# Nanobody substitutions at the interface with an IMPACT family protein

The starting design was a 119-residue nanobody (VHH) modelled against an IMPACT family protein from Lancefieldella parvula, possibly a single domain of it. Structures and outcomes alike came from computation, with no experimental measurement. Numbering is sequential along each chain and follows no antibody scheme.

Target: MPDTSYKTIKLDFVAEGLFEDRKSRFIAQLCHVEAETEAQEFLARVKAKHYNARHNVPAWILEDGTERASDDGEPSRTAGMPVLEVLRGAGLKNVCCVVTRYFGGTLLGPGGLVRAYTTAAQEALATAEEASAVQEMLQVVRVELSAPYNLYEQIQRLVSDVGGKIV

Starting nanobody: EVQLVESGGGVVQPGGSLRLSCAASGSIFLIYLLAWYRQAPGKQRELVALILLLGNTASADSVKGRFTISRVNAKDTVYLQMNSLRPEDTALYYCYMKTRLSGRRLDYWGQGTLVTVSS

Modelled complex:
Amino acid sequence: MPDTSYKTIKLDFVAEGLFEDRKSRFIAQLCHVEAETEAQEFLARVKAKHYNARHNVPAWILEDGTERASDDGEPSRTAGMPVLEVLRGAGLKNVCCVVTRYFGGTLLGPGGLVRAYTTAAQEALATAEEASAVQEMLQVVRVELSAPYNLYEQIQRLVSDVGGKIV
Amino acid sequence: EVQLVESGGGVVQPGGSLRLSCAASGSIFLIYLLAWYRQAPGKQRELVALILLLGNTASADSVKGRFTISRVNAKDTVYLQMNSLRPEDTALYYCYMKTRLSGRRLDYWGQGTLVTVSS
């Protein structure tokens, strides 16, 4: 997977997205995380600030391939997975998105929930893009090889020519 | 109809300070993004700083540590405190707002306020 890139959110920025439908309000917060503990700490901070909200729906993707989503009391697969799919579709890694929902008195149904959580997450990403807070990162592949000493300079030139690095 | 009115521009010497303000008028229920943009002669408009509904902010690298954005939700007013001003900060500064009304996303721009930094 040489030259594979991914996107992330700049440190020290939390992007916000807002979607409203039938007086329900969906507020997405999207930030950089590098470990599950950081994602869990962010989720806890959001829950503490939004203690009156019925749902605080998290999703995160780490660079190591870890993915997590939870519906936080919404019907199964109507909230967390839609948010996770937005993160995947954007090529984001090392990010966490939490969508807080304030109930507006009208039920939205499963399809409405999927659309609302998706839209709120998409709006947070759009805000990050407007803030120039989306960073592109390069994934690299580690290669180990054994070679005769007399080929060392040739190997060095080859590695350099393809944009690699010898450690 | 929503109107954004900027004020606080002017002429200052390098190293000086200015505070820009922008007040929104009209029936606005939810402002989820407020920002300052600037445009110098012959250059493209660029984001200077923004502040979001929950108070999260971002600013351009060129102004970090010198400019601070803030908002007063009760007045629908955004401020830009500009310290340690440099000649390259000379530009027309625009207030910008995103809101939602009746399910639509709406963008509003102010007319701009001129900031001139010269020795």
């Amino acid at each position: 997977m040489p030259d594979t890139s991914y996107k992330t959110i700049k440190l020290d920025f939390v992007a916000e997205g807002l979607f409203e439908d039938r007086k329900s309000r969906f507020i997405a917060q999207l930030c950089h995380v590098e470990a599950e503990t950081e994602a869990q700490e962010f989720l806890a901070r959001v829950k503490a600030k939004h203690y009156n909200a019925r749902h605080n729906v998290p999703a995160w993707i780490l660079e190591d391939g870890t993915e997590r989503a939870s519906d936080d009391g919404e019907p199964s697969r109507t909230a967390g997975m839609p948010v996770l799919e937005v993160l995947r579709g954007a090529g984001l890694k090392n990010v966490c998105c939490v969508v807080t929902r304030y109930f507006g008195g009208t039920l939205l149904g499963p399809g409405g929930l999927v659309r609302a959580y998706t839209t709120a997450a998409q709006e947070a990403l759009a805000t990050a893009e407007e803030a120039s807070a989306v960073q592109e990162m390069l994934q690299v592949v580690r290669v180990e090889l054994s070679a005769p000493y007399n080929l060392y300079e040739q190997i060095q030139r080859l590695v350099s020519d393809v944009g690699g690095k010898i450690v | 109809e929503v109107q954004l009115v900027e004020s606080g521009g002017g002429v200052v010497q390098p190293g000086g300070s200015l505070r820009l303000s922008c007040a929104a008028s009209g029936s606005i229920f939810l402002i989820y993004l407020l920002a300052w943009y600037r445009q110098a002669p012959g250059k493209q408009r660029e984001l200077v700083a923004l502040i979001l509904l929950l108070g999260n902010t971002a600013s351009a690298d060129s102004v970090k540590g010198r400019f601070t954005i803030s908002r007063v939700n009760a007045k629908d007013t955004v401020y830009l405190q500009m310290n340690s001003l440099r000649p390259e900060d000379t530009a027309l500064y625009y207030c910008y707002m995103k809101t939602r009304l009746s399910g639509r996303r709406l963008d509003y721009w102010g007319q701009g306020t001129l900031v001139t930094v010269s020795s």

The nanobody lay across a target strand and a neighbouring helix. Its CDR1 rested on target Leu18, while CDR2 covered target Phe13 to Glu16 and reached Thr127 and Ala131 on the helix. Binder Tyr37, Lys98 and Arg105 made polar contacts with the helix's glutamates. Each variant carried one substitution in the baseline, the best design up to that point.

Variant 1. Under Leu50Gln, predicted affinity fell sharply. Binder Leu50, in CDR2, had packed against target Ala131, and the variant gave no reliable pose. A polar amide was probably a poor partner for alanine's methyl group, though the new contacts could not be judged.

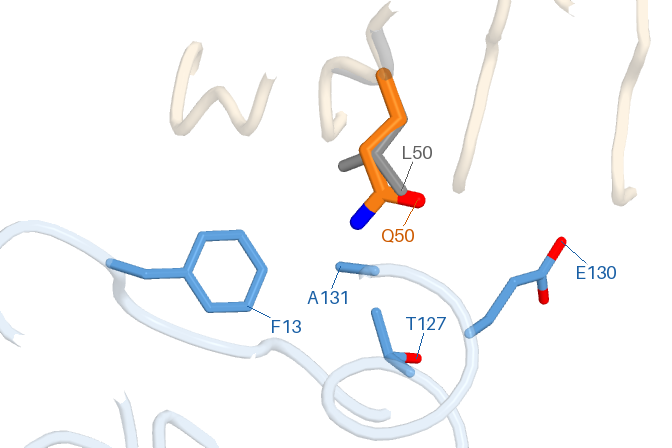
Leu50Gln laid onto the earlier pose near target Glu130 and Ala131, with the old side chain gray, the new one orange and target residues blue. Dashes in these pictures mark polar contacts in a single prediction; some don't hold up in repeat predictions, and the text doesn't count them.

Variant 2. Judged against the baseline, Ala58Trp greatly diminished predicted binding. The small CDR2 alanine had sat against target Phe13, and with tryptophan the binder could not be placed with confidence. The indole may have been too large for the space.

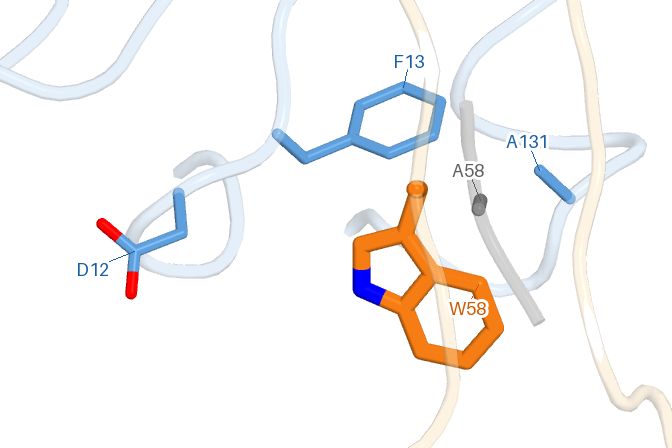
Ala58Trp with target Asp12, Phe13 and Ala131.

Variant 3. Arg105Tyr left the nanobody an about equally good binder in the model. The CDR3 arginine had formed a salt bridge with target Glu123. Tyrosine packed on that glutamate and hydrogen-bonded to the backbone of target Leu18, apparently compensating for the lost charge pair. The baseline kept arginine.

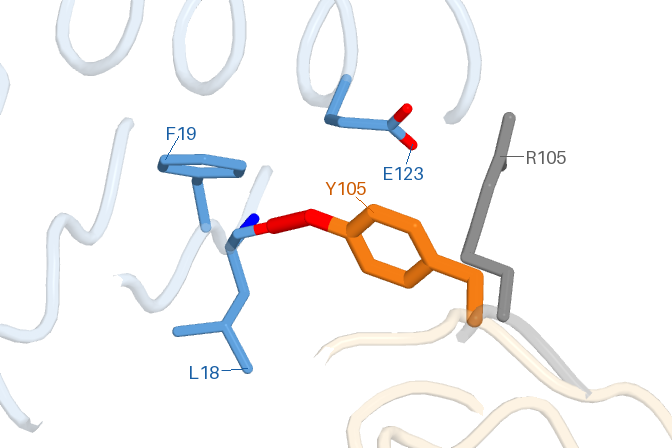
Arg105Tyr with target Leu18, Phe19 and Glu123.

Variant 4. Here Thr57Ile raised predicted binding, and it entered the baseline. The CDR2 threonine had only grazed target Phe13, and isoleucine was similarly peripheral to Phe13 and Asp12. These contacts did not explain the gain.

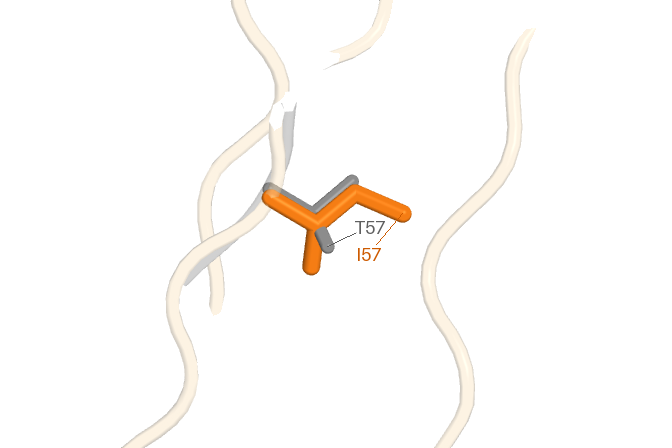
Thr57Ile, with no target residue close enough to be drawn.

Variant 5. With Lys98Arg, computed affinity moved upward, and the substitution was carried forward. Both side chains at this CDR3 position formed a salt bridge with target Glu130. Binder Tyr37 lost its hydrogen bond to that glutamate, while binder Leu30 and Arg100 gained packing on target Glu20 and Phe19, respectively. Arginine's longer reach and broader charged group may have preserved the pairing while letting the loops settle against the strand.

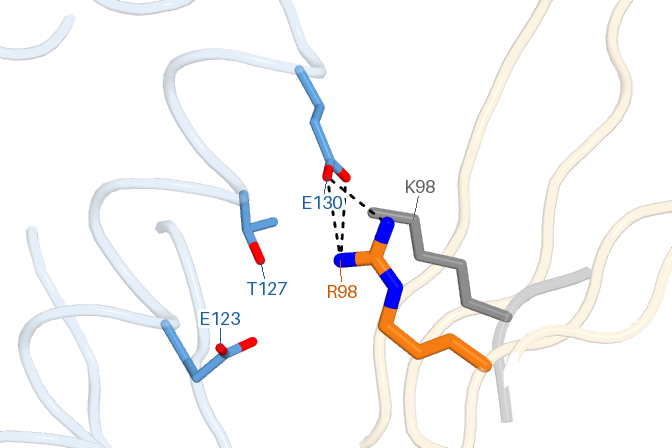
Lys98Arg with target Glu123, Thr127 and Glu130.

Variant 6. Relative to the new baseline, Leu54Phe weakened predicted binding. The CDR2 leucine had packed on target Glu16, Gln29 and His50, with a backbone hydrogen bond to Glu16. Phenylalanine kept these and also reached target Ile27 and Lys49, but binder Leu30 lost its packing on target Glu20, as did binder Asn56 on Glu16. The ring perhaps gained its contacts by displacing other parts of the binder.

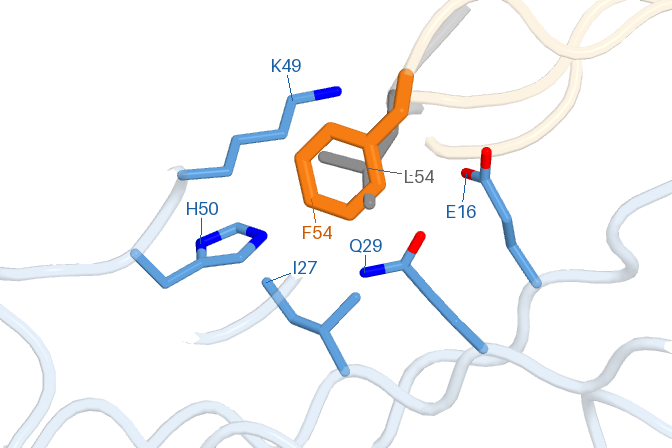
Leu54Phe with target Glu16, Ile27, Gln29, Lys49 and His50.

Variant 7. Leu52Thr made the nanobody a weaker binder in the prediction. This CDR2 leucine had bridged target Phe13, Ala15, Glu16 and Thr127. Threonine retained only Glu16, to which it added a hydrogen bond, and binder Asn56 stopped packing on that residue. The polar bond apparently could not replace nonpolar coverage spanning the loop, strand and helix.

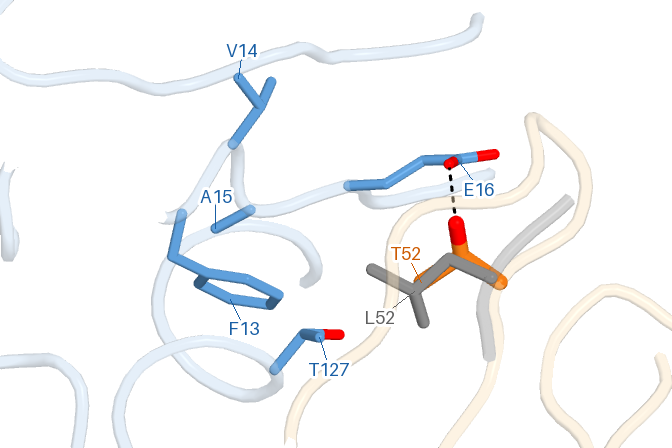
Leu52Thr with target Phe13, Ala15, Glu16 and Thr127.

Variant 8. Here Arg100Ser improved predicted binding and joined the baseline. The CDR3 arginine had formed a salt bridge with target Glu123, packed on it and Phe19, and hydrogen-bonded to the Leu18 backbone. Serine instead packed on target Leu18 and Phe19 and bonded to the Glu20 backbone.

Nearby, binder Ser102 gained a backbone-to-backbone hydrogen bond with target Glu20, binder Gly103 bonded through its backbone to target Arg115, and binder Tyr32 packed on target Gly17. Binder Leu54 lost contact with target His50. The smaller side chain probably let CDR3 lie closer along the strand, outweighing the lost salt bridge.

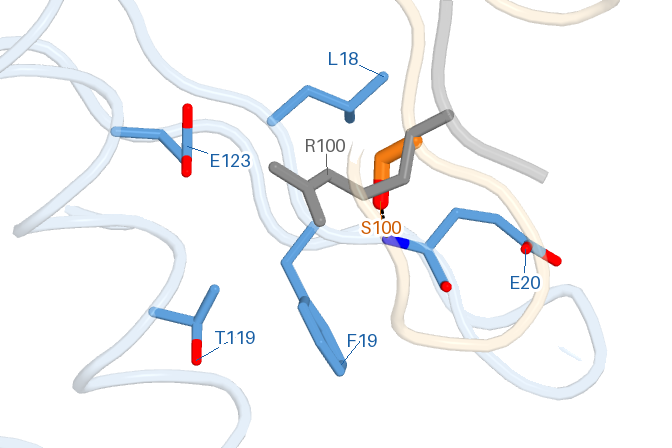
Arg100Ser with target Leu18, Phe19, Glu20 and Glu123.

Variant 9. Under Leu54Thr, modelled affinity hardly moved, and leucine stayed. Threonine kept the backbone bond and packing with target Glu16 and added another hydrogen bond to it, but gave up target Gln29. The bond from binder Gly103 to target Arg115 also disappeared. Taken with the phenylalanine result, this suggested that holding Glu16 with a modest side chain was sufficient.

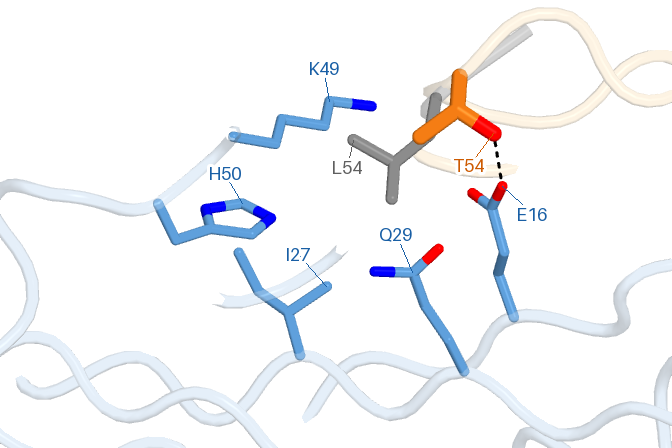
Leu54Thr with target Glu16, Ile27 and Gln29.

Variant 10. Compared with the baseline, Leu52His reduced predicted binding. Histidine preserved leucine's packing on target Ala15, Glu16 and Thr127 but missed Phe13. Binder Leu50 and Ala58 both came away from target Ala131, and binder Gly103 lost its bond to target Arg115. Threonine and histidine were both more polar than leucine and both lost Phe13, pointing to a need for nonpolar packing here.

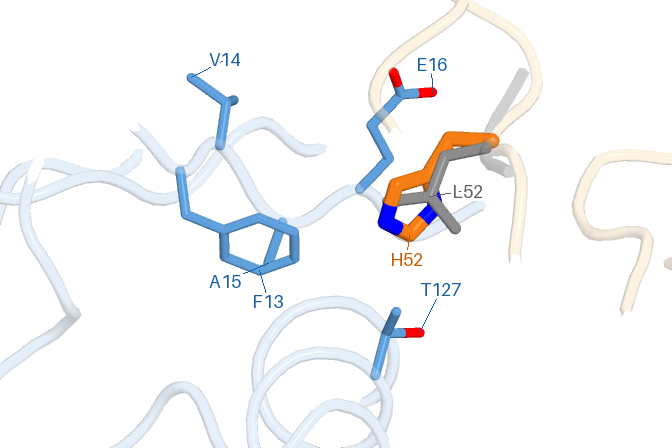
Leu52His with target Phe13, Ala15, Glu16 and Thr127.

Variant 11. Leu101Tyr left predicted binding about as strong as before and was not adopted. Leucine and tyrosine at this CDR3 position each just brushed target Glu20, so the side chain probably contributed little to the interface.

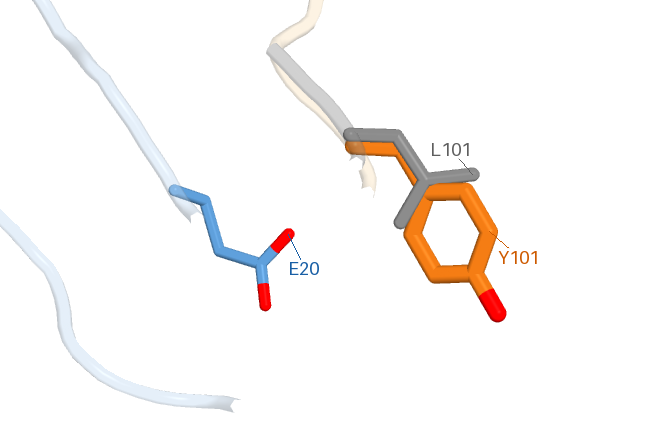
Leu101Tyr with target Glu20.

Variant 12. Here Leu53Gly kept computed binding steady, and the baseline was unchanged. The CDR2 leucine had bonded to target Glu16 through its backbone, which glycine could do equally well. Binder Leu50 gained packing on target Glu130 and binder Arg98 a salt bridge with target Glu123, while the bond from binder Gly103 to target Arg115 was lost. The leucine side chain appeared dispensable.

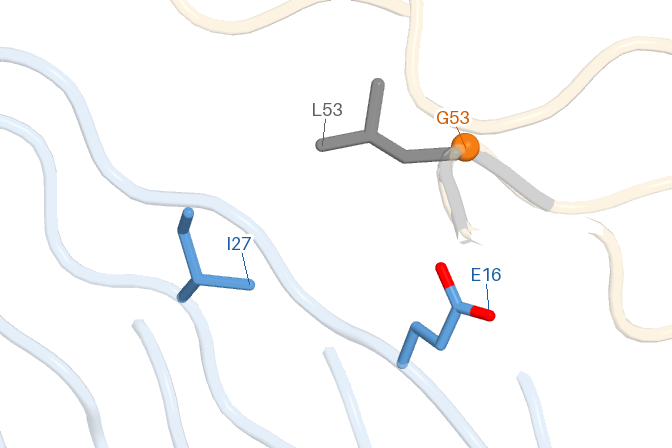
Leu53Gly with target Glu16 and Ile27.

Variant 13. Under Gly103Val, predicted affinity dropped steeply. The CDR3 glycine's backbone had hydrogen-bonded to target Arg115 and to the backbone of target Glu20, whereas valine made only marginal contact with Glu20. Binder Tyr32 exchanged its hydrogen bond to target Glu123 for contacts with Glu16 and Thr127. Binder Leu30 and Ser100 lost their packing on target Arg25 and Phe19, respectively.

A branched side chain probably could not fit the space or backbone shape that glycine allowed. The Arg115 bond alone was an unlikely cause, since variants 9 and 12 had lost it without a predicted penalty.

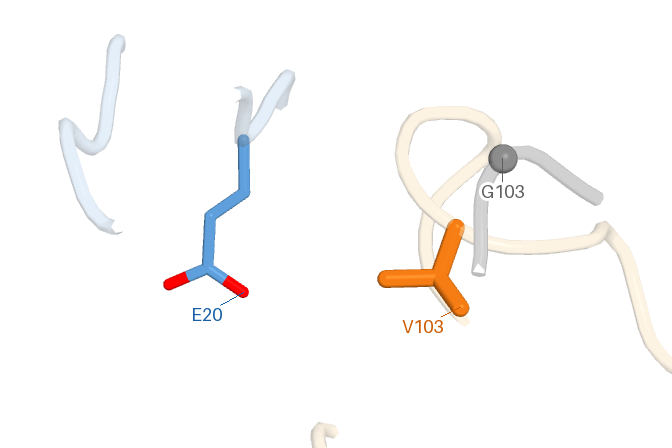
Gly103Val near target Glu20, with the old binder laid onto the new pose.

Variant 14. Against the baseline, Tyr32Val diminished predicted binding. The CDR1 tyrosine had packed on target Gly17 and Leu18 and hydrogen-bonded to Glu123, while valine reached only Leu18. Binder Ser100 lost its hold on target Phe19 and Glu20, and binder Ala58 left target Ala131. The ring and hydroxyl seemed to link strand and helix in a way that short, nonpolar valine could not.

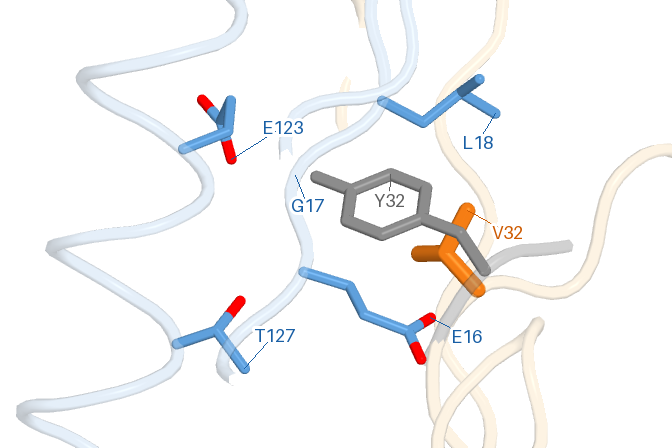
Tyr32Val with target Gly17, Leu18 and Glu123.

Variant 15. Leu30Gly left the nanobody a comparable binder in the model and was not kept. The CDR1 leucine had packed on target Leu18 and Arg25, and glycine scarcely reached Leu18. Binder Ser100 gained a hydrogen bond to the backbone of that target leucine, which may have offset the lost packing.

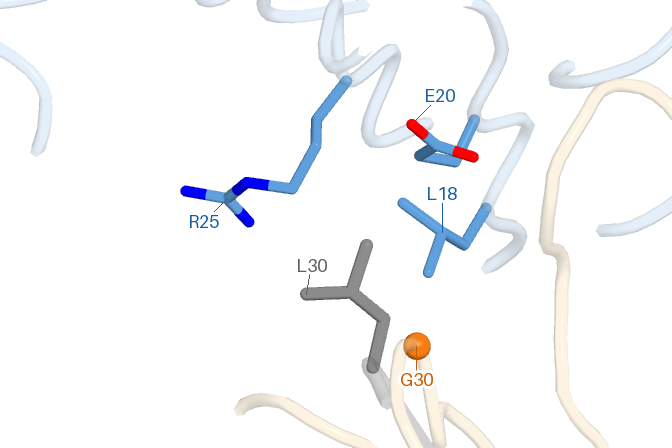
Leu30Gly with target Leu18, Glu20 and Arg25.

The best design overall was variant 8, combining Thr57Ile, Lys98Arg and Arg100Ser. It was predicted to bind far better than the starting nanobody, with a confidently modelled interface.

Final nanobody: EVQLVESGGGVVQPGGSLRLSCAASGSIFLIYLLAWYRQAPGKQRELVALILLLGNIASADSVKGRFTISRVNAKDTVYLQMNSLRPEDTALYYCYMRTSLSGRRLDYWGQGTLVTVSS

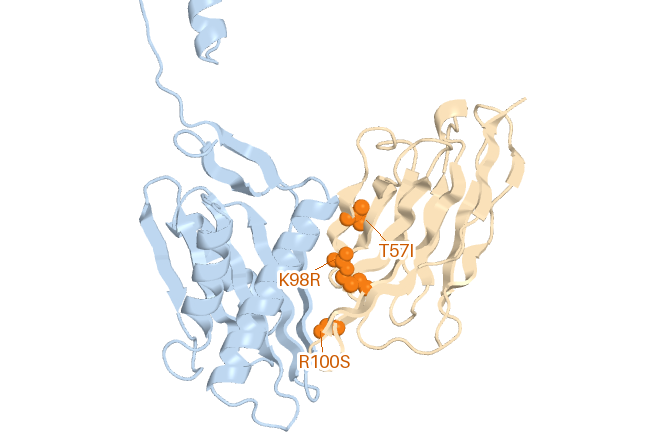
The final complex, with the target pale blue, the binder pale orange and the side chains that differ from the start shown as orange spheres.

For this target, the predictions favored a snug nonpolar CDR2 patch over target Phe13, Ala15 and Ala131, with leucine at binder positions 50 and 52 and a small alanine at 58. They also favored isoleucine at binder position 57, for unclear reasons. Along the target strand, they favored backbone hydrogen bonds to Glu16 from CDR2 and to Glu20 from CDR3, the latter supported by small residues at binder Ser100 and Gly103. On the helix, binder Arg98 suited target Glu130 and binder Tyr32 suited target Glu123.

Binder positions 30, 53, 101 and 105 tolerated the replacements tried, and 54 accepted threonine. The changes to avoid, according to the predictions, were polar side chains at binder positions 50 and 52, added bulk at 54, 58 and 103, and a short side chain in place of Tyr32.